The target was an iron chaperone from Micrococcaceae.

Target sequence: MDTLQEYLETIPNDENRAKLEHVIEWVTETFPDLKVEIKWNQPMMTHNGTFIISFSASSKHFSIAPELRVLEEFRDKLTKAEYSHSKALFRILWKQEVNYPLLAEIIERSIEYKKGSTTFWAR

Starting minibinder: RKKLIELVEDALESAKKGEENAYFFVDLIKDDVSYMLEEAKENGDDEDEEEELEELQSKLKIILRAYEKNNQSEIIKALEKILKILQ

Modelled complex:
């Protein structure tokens, strides 16, 4: 699949599809320098060709993954926001409210972390 | 099932290149398997599917530990076994 719209159409629940679409729209409106690309069958936001953050839908939640180092820096805040997380991603249940201030912090840090990078993935 | 196979193939390709982002793919696969296992338990229809998913989940935990030790050969072997199970 090649487009965000094609990806979103794979989400069978209409409300969940609309929620994830809204989150991604919020990201692109808040951070207009980010591009949305479909890589590895999921939407990824890039800045100057470098990976910033990705989204992936599941049945009961969607997953959000910044670079590993950025996720590590936010573990305490993710716990306080009641978002479960692994080493590489955190999860927002479709029923949970999206903590947009926290998401903005993570994206801002990710852009700063990747500043000057010449490779898609961090080293 | 089809999405899961593609992710495992991507993880295997990334691991063979020695890319650190392979860990990212393994985490995604683990999340998908956990979801599938939860759904299979709720339906209760297929005990063989539950057992297969539990085996996959166990192998994925082993791979994540292998990444901590930076053992590329063990990671590749485990991913190849998982791909064979999914076929």
């Amino acid at each position: 699949m090649d487009t965000l719209q094609e990806y979103l159409e794979t989400i069978p629940n209409d409300e969940n599809r609309a929620k994830l679409e809204h989150v991604i729209e919020w990201v692109t409106e808040t951070f207009p320098d980010l591009k949305v690309e479909i890589k590895w069958n999921q939407p990824m936001m890039t800045h100057n060709g470098t990976f910033i953050i990705s989204f992936s839908a599941s049945s009961k939640h969607f997953s959000i993954a910044p670079e590993l180092r950025v996720l590590e820096e936010f573990r305490d805040k993710l716990t306080k926001a009641e978002y479960s997380h692994s080493k590489a991603l955190f999860r927002i249940l479709w029923k949970q409210e999206v903590n947009y201030p926290l998401l903005a912090e993570i994206i801002e840090r990710s852009i700063e972390y990747k500043k000057g990078s010449t490779t898609f993935w961090a080293r | 099932r089809k999405k899961l196979i593609e992710l495992v193939e991507d993880a295997l390709e990334s691991a063979k290149k020695g890319e650190e982002n392979a860990y990212f793919f393994v985490d995604l696969i683990k999340d998908d398997v956990s979801y599938m296992l939860e759904e299979a338990k709720e339906n209760g229809d297929d005990e063989d599917e539950e057992e297969e998913l539990e085996e996959l989940q166990s192998k994925l935990k082993i791979i994540l530990r292998a990444y901590e030790k930076n053992n590329q050969s063990e990671i590749i072997k485990a991913l190849e076994k998982i791909l064979k199970i999914l076929q």

Every structure and outcome described here is a computational prediction, and none was measured in a laboratory.

The first step made Tyr23→Lys in helix 2 of the binder. The starting design had no reliable placement on the target, so no contacts could be assigned to the tyrosine. The predicted interaction lost strength against this parent. The variant also lacked a settled position, leaving no contacts to explain the loss, and Tyr23 stayed.

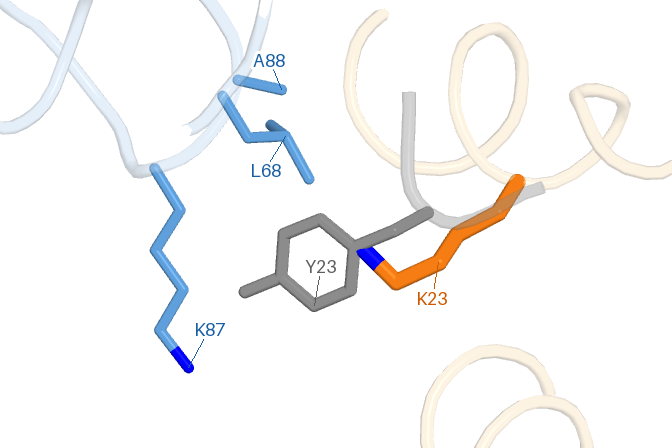
Tyr23→Lys near target Leu68, Lys87 and Ala88, with the old side chain gray, the new one orange and target residues blue. Here and below, any dashes link polar atoms that lie close in one sampled model; some don't hold up in repeat predictions, and the text doesn't count them.

Asp10→Gln changed a residue of binder helix 1 that likewise had no assignable partner. After this mutation, the binder was predicted to bind tighter. It now took up a defined position, with Gln10 lying against target Trp40 and hydrogen-bonding to it. A longer, neutral side chain probably suited the indole ring better than a short carboxylate. This variant became the parent.

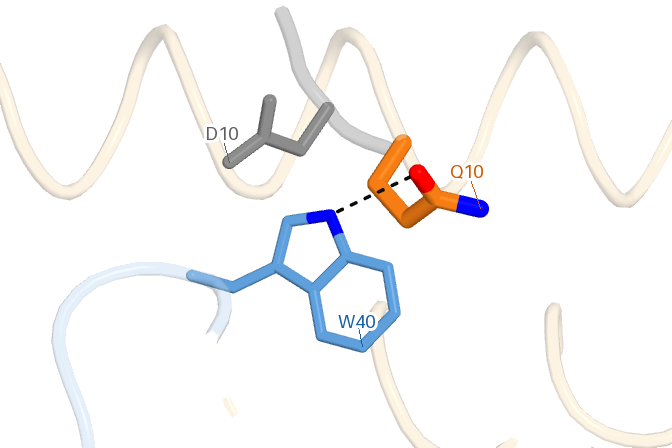
Asp10→Gln beside target Trp40.

Glu20→Lys and Asn21→Asp came together in helix 2, where the glutamate formed a salt bridge with target Arg69 and the asparagine rested on target Trp121. In the prediction, this variant bound less strongly than the parent, and it could no longer be placed reliably. Repulsion from the arginine or a charge against the tryptophan may have been responsible. Both mutations were dropped.

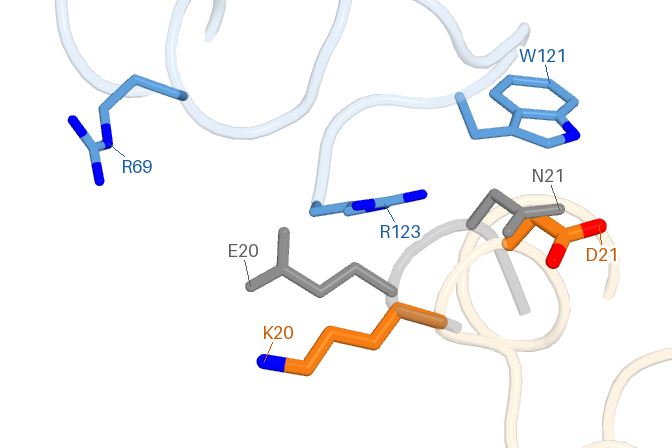
Glu20→Lys and Asn21→Asp with target Arg69, Trp121 and Arg123.

The next step paired Tyr23→Lys with Asp27→Ser, also in helix 2. The tyrosine lay across target Leu68, Lys87 and Ala88, while the aspartate touched Ala88 and hydrogen-bonded to its backbone and to target Ser86. The pair was computed to be strongly unfavorable and was discarded. The defined binding position disappeared, plausibly because packing and hydrogen bonding along the same target loop were disturbed at once.

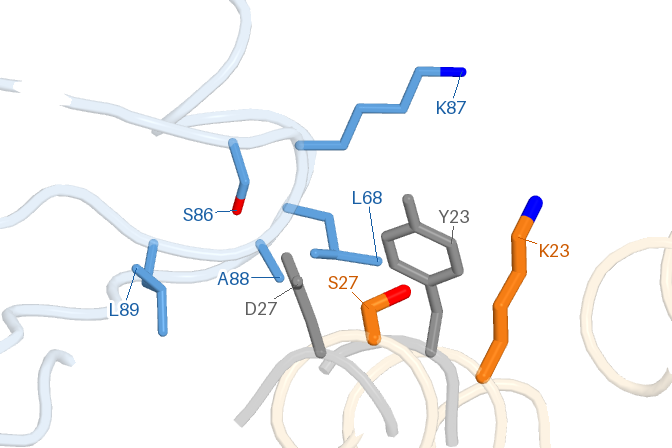
Tyr23→Lys and Asp27→Ser with target Leu68 and Ser86 through Leu89.

Phe24→Leu altered a helix 2 residue that contacted target Met44, Ala65, Ala88 and Trp121. The modelled interaction gained strength over the parent, and the mutation was kept. Leucine retained only the alanine contacts. Binder Asp27 shifted its packing from target Ala88 to Leu89, binder Glu20 lost its salt bridge, and binder Tyr23 left target Leu68. Since the gain came despite lost contacts, the smaller hydrophobe may have let the helix sit more comfortably on the target's sheet.

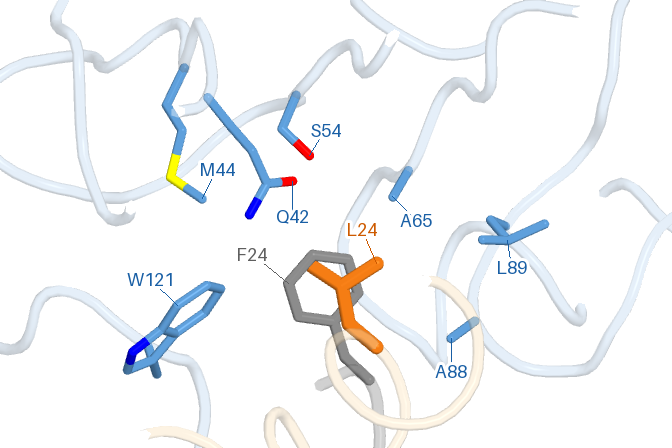
Phe24→Leu among target Met44, Ala65, Ala88, Leu89 and Trp121.

Phe25→Met replaced the neighboring binder ring, which leaned on target Trp40. Afterward the binder was expected to bind more loosely, so the parent stood. Methionine still reached the tryptophan, and binder Asp31 gained a hydrogen bond to target Ser63. In this setting, a flexible chain probably covered the indole less well than a rigid ring.

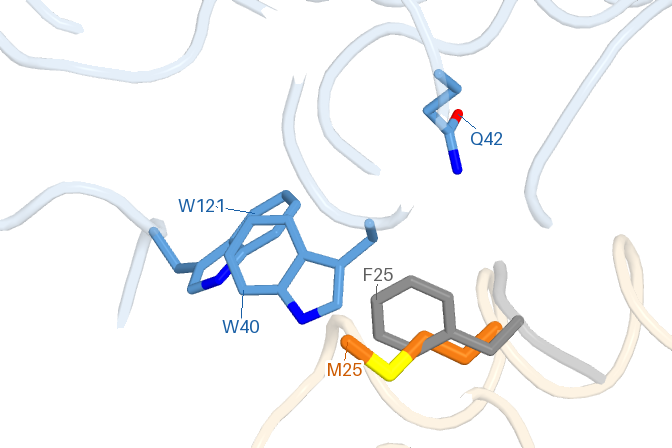
Phe25→Met with target Trp40, Gln42 and Trp121.

Asp27→Tyr exchanged the binder residue that hydrogen-bonded to target Ser86 and the Ala88 backbone and lay against Leu89. The variant was predicted to bind far less strongly and was set aside. No dependable arrangement of the complex remained. A small carboxylate can accept hydrogen bonds from a loop at close range, whereas a bulky phenol probably could not fit there.

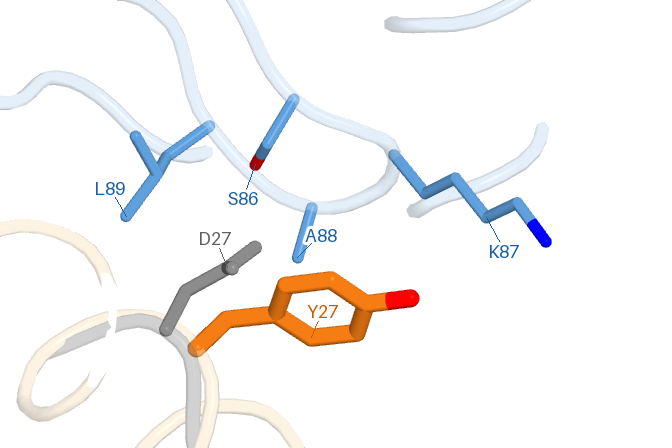
Asp27→Tyr beside target Ser86, Lys87, Ala88 and Leu89.

Phe25→Leu returned to the binder ring resting on target Trp40. The computed effect on binding was unfavorable, and Phe25 stayed. Leucine maintained the contact, as methionine had, which suggested that in this parent an aromatic face offered the tryptophan something that hydrophobicity alone did not.

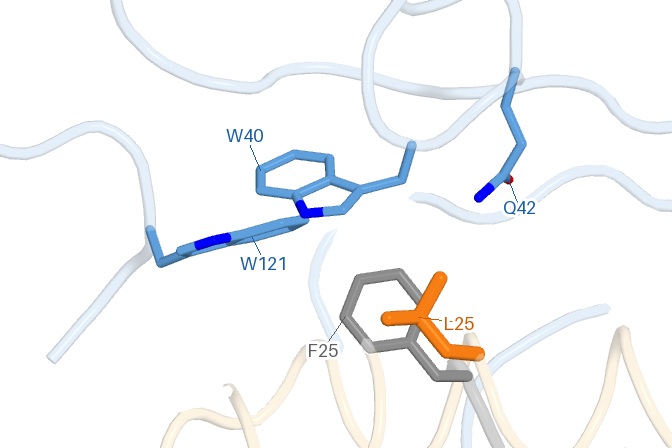
Phe25→Leu with target Trp40, Gln42 and Trp121.

Asn21→Leu put a hydrocarbon in place of the binder amide lying on target Trp121. The predicted interaction kept about the strength of the parent, and the mutation was not retained. Leucine touched both Trp121 and Trp40 of the target, but this wider reach brought no evident benefit.

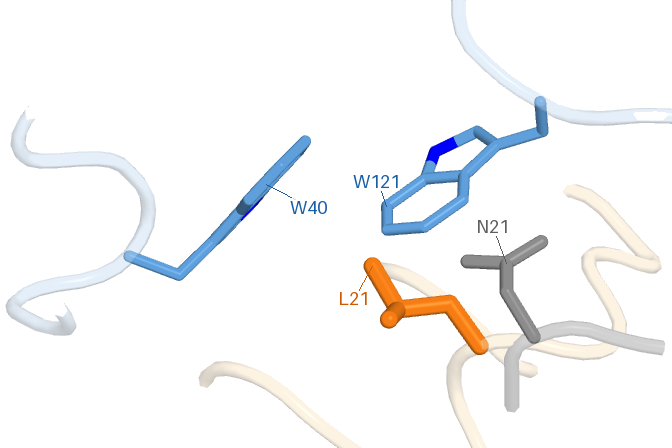
Asn21→Leu near target Trp40 and Trp121.

Tyr35→Leu and Leu64→Ala were made together. The tyrosine, in helix 2, touched target Ser59, while the leucine, in helix 3, had no lasting contact with the target. After these mutations the binder was predicted to bind tighter, and both were carried forward. Leu35 met target Lys60, perhaps along the hydrocarbon part of its side chain. Binder Asp27 traded its hydrogen bond with target Ser86 for one with the Lys87 backbone, and binder Leu24 left target Ala88. The helix may have resettled, but neither mutation could be credited separately.

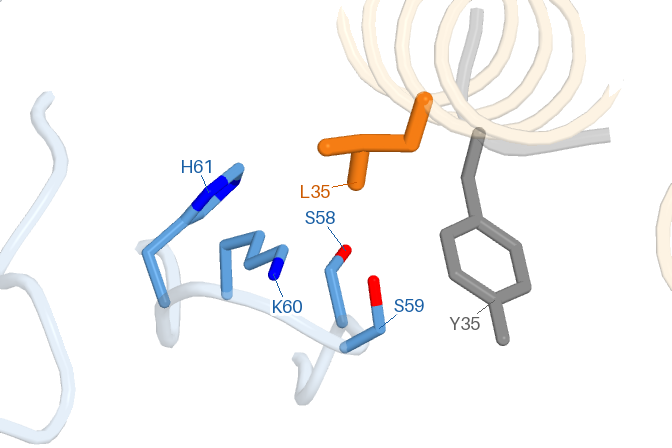
Tyr35→Leu beside target Ser58, Ser59, Lys60 and His61.

Leu24→Ile was then combined with Asp27→Ser. The leucine sat on target Ala65 and Leu89; the aspartate hydrogen-bonded to the backbone of target Lys87 and Ala88 and packed against Ala88 and Leu89. As modelled, the variant bound far less strongly, and the parent was retained. Ile24 touched target Ala65 and Trp121, while Ser27 kept only the Leu89 contact. New packing of binder Glu19 on target Trp121 and binder Leu28 on target Ser56 did not compensate. The lost backbone hydrogen bonds were a likely cause, although isoleucine's different branching could have contributed.

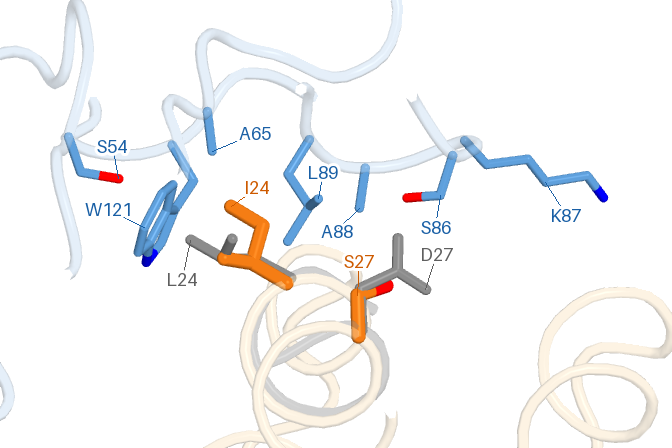
Leu24→Ile and Asp27→Ser with target Ala65, Lys87, Ala88, Leu89 and Trp121.

Glu13→Lys reversed the charge of a helix 1 residue that only grazed target Trp40. It had essentially no effect on predicted binding and was not kept. The lysine found no regular partner, consistent with a position at the rim of the interface.

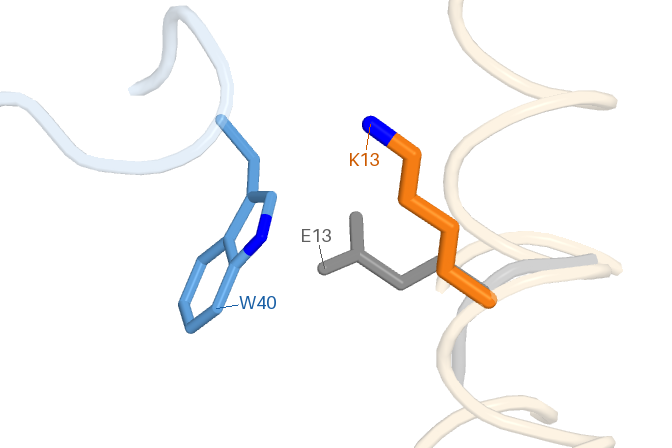
Glu13→Lys near target Trp40.

Glu19→Asp shortened a binder loop residue in marginal contact with target Trp121. The computed interaction stayed about as strong, and the parent was unchanged. Aspartate brushed the same ring, so side-chain length apparently mattered little there.

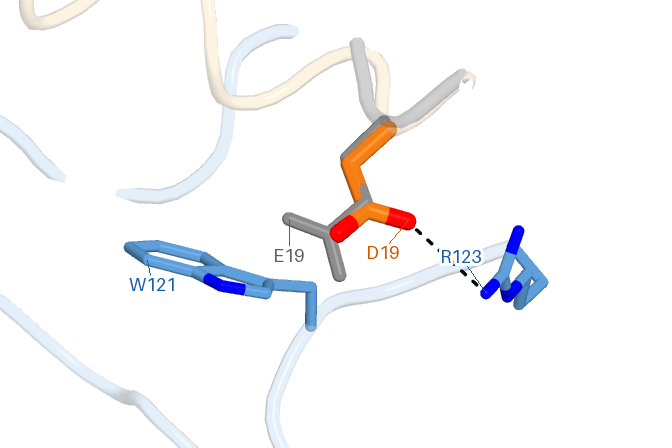
Glu19→Asp with target Trp121 and Arg123.

Glu6→Val replaced a helix 1 residue that hydrogen-bonded to target Asn41. After the mutation, the binder was expected to bind much as before, and Glu6 stayed. Valine made only glancing contact with the asparagine. The hydrogen bond was probably worth little, as is common where water competes for both partners.

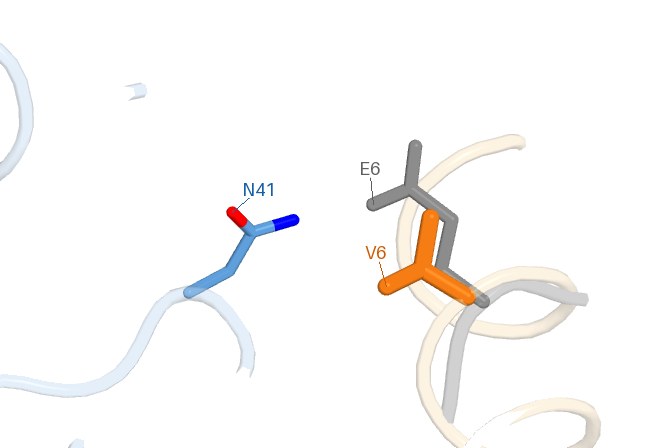
Glu6→Val beside target Asn41.

Gln10→Phe, Asn21→Phe and Phe25→Met formed a single step. In the parent, Gln10 and Phe25 lay against target Trp40, and Asn21 against target Trp121. The variant was predicted to bind more strongly and became the parent. Phe10 packed against target Trp40 and Asn41, Phe21 spanned target Trp40, Met44 and Trp121, and Met25 just reached target Gln42. Binder Tyr23, Leu24 and Leu28 also picked up target Leu68, Ala88 and Ser56, respectively. The new rings may have taken over the covering of Trp40, which would explain why Phe25→Met, unfavorable alone, could be accommodated here.

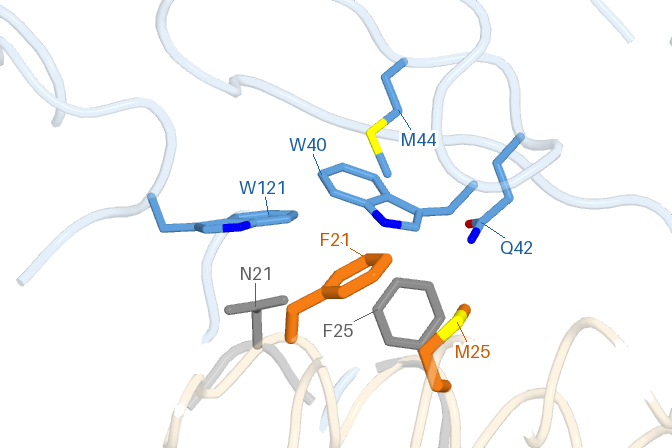
Asn21→Phe and Phe25→Met among target Trp40, Gln42, Met44 and Trp121.

Leu24→Asn placed an amide of similar size where the binder's leucine touched target Ala65, Ala88 and Leu89. The predicted effect was strongly unfavorable, and leucine was retained. Asn24 hydrogen-bonded to target Gln42 and Ser54 but packed only against Ala65. Binder Asp27 exchanged its bond to the target Lys87 backbone for one to Ser86, and binder Glu6 lost its bond to target Asn41. The new hydrogen bonds probably did not repay the cost of stripping water from an amide and giving up nonpolar packing.

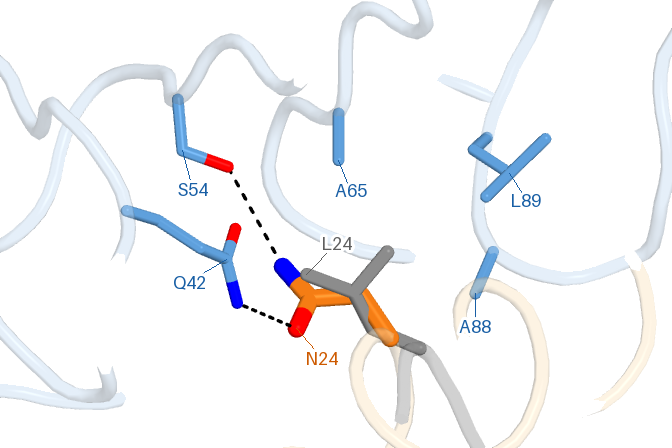
Leu24→Asn with target Gln42, Ser54, Ala65, Ala88 and Leu89.

Glu6→Val was repeated in the current parent, where the glutamate still hydrogen-bonded to target Asn41. The modelled interaction roughly kept its strength, and the mutation was not adopted. Valine again only skimmed the asparagine, supporting the view that this bond was dispensable.

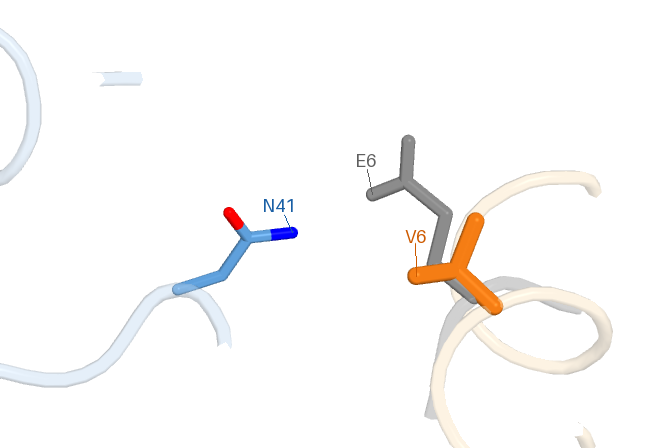
Glu6→Val next to target Asn41.

Phe10→Gln was made with Asp32→Asn and Ser34→Ala. The phenylalanine contacted target Trp40 and Asn41; in helix 2, the aspartate grazed target Ser58 and the serine had no persistent target partner. Afterward the binder was predicted to bind more loosely, so none was kept. Gln10 held only the Trp40 contact, although binder Glu20 gained a hydrogen bond to the target Leu68 backbone and binder Tyr67 reached target Lys87. Loss of the ring was a plausible cause, but it was not tested alone.

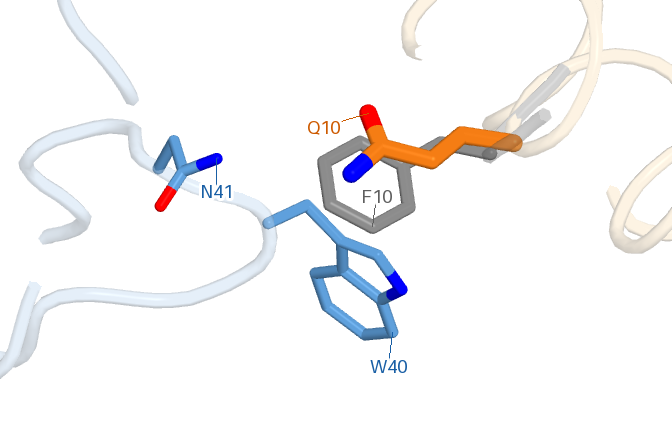
Phe10→Gln with target Trp40 and Asn41.

The best design overall carried Asp10→Phe, Asn21→Phe, Phe24→Leu, Phe25→Met, Tyr35→Leu and Leu64→Ala. It was predicted to bind far better than the starting design, through a confidently modelled interface.

Final sequence: RKKLIELVEFALESAKKGEEFAYLMVDLIKDDVSLMLEEAKENGDDEDEEEELEELQSKLKIIARAYEKNNQSEIIKALEKILKILQ

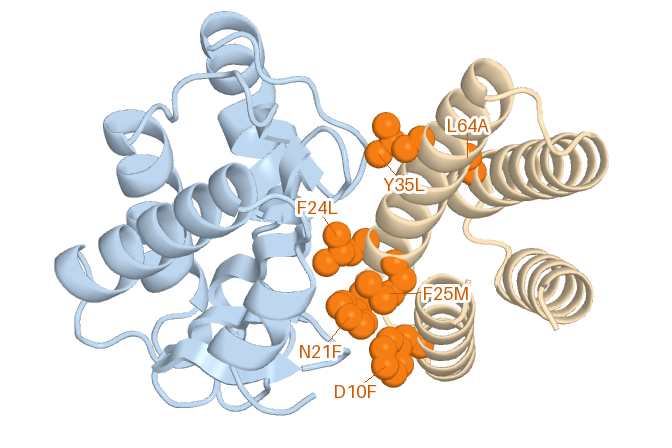
The final complex, with the target pale blue, the binder pale orange and side chains that differ from the start as orange spheres.

The predictions favored a binder that laid helix 2 across the target's sheet and adjoining loops. Binder position 24 did best with leucine against target Ala65, Ala88 and Leu89, and position 27 with aspartate hydrogen-bonded to the backbone of target Lys87 and Ala88. Target Trp40 and Trp121 appeared to prefer aromatic partners, supplied by binder Phe10 and Phe21, which were introduced together with Met25. Around this center, binder Tyr23 met target Leu68 and Lys87, binder Leu28 met target Ser56 and Leu89, and binder Leu35 met target Lys60. Binder Asp31, never varied, hydrogen-bonded to target His61 and formed a salt bridge with Arg91.

The predictions disfavored a polar amide or a large ring at binder position 24, every variant that replaced Asp27, and removal of the Phe25 ring without other aromatic cover for target Trp40. Variants that brought new charges to binder position 23, or to 20 and 21 together, also fared worse, whereas the mutations tried at peripheral positions 6, 13 and 19 made little predicted difference.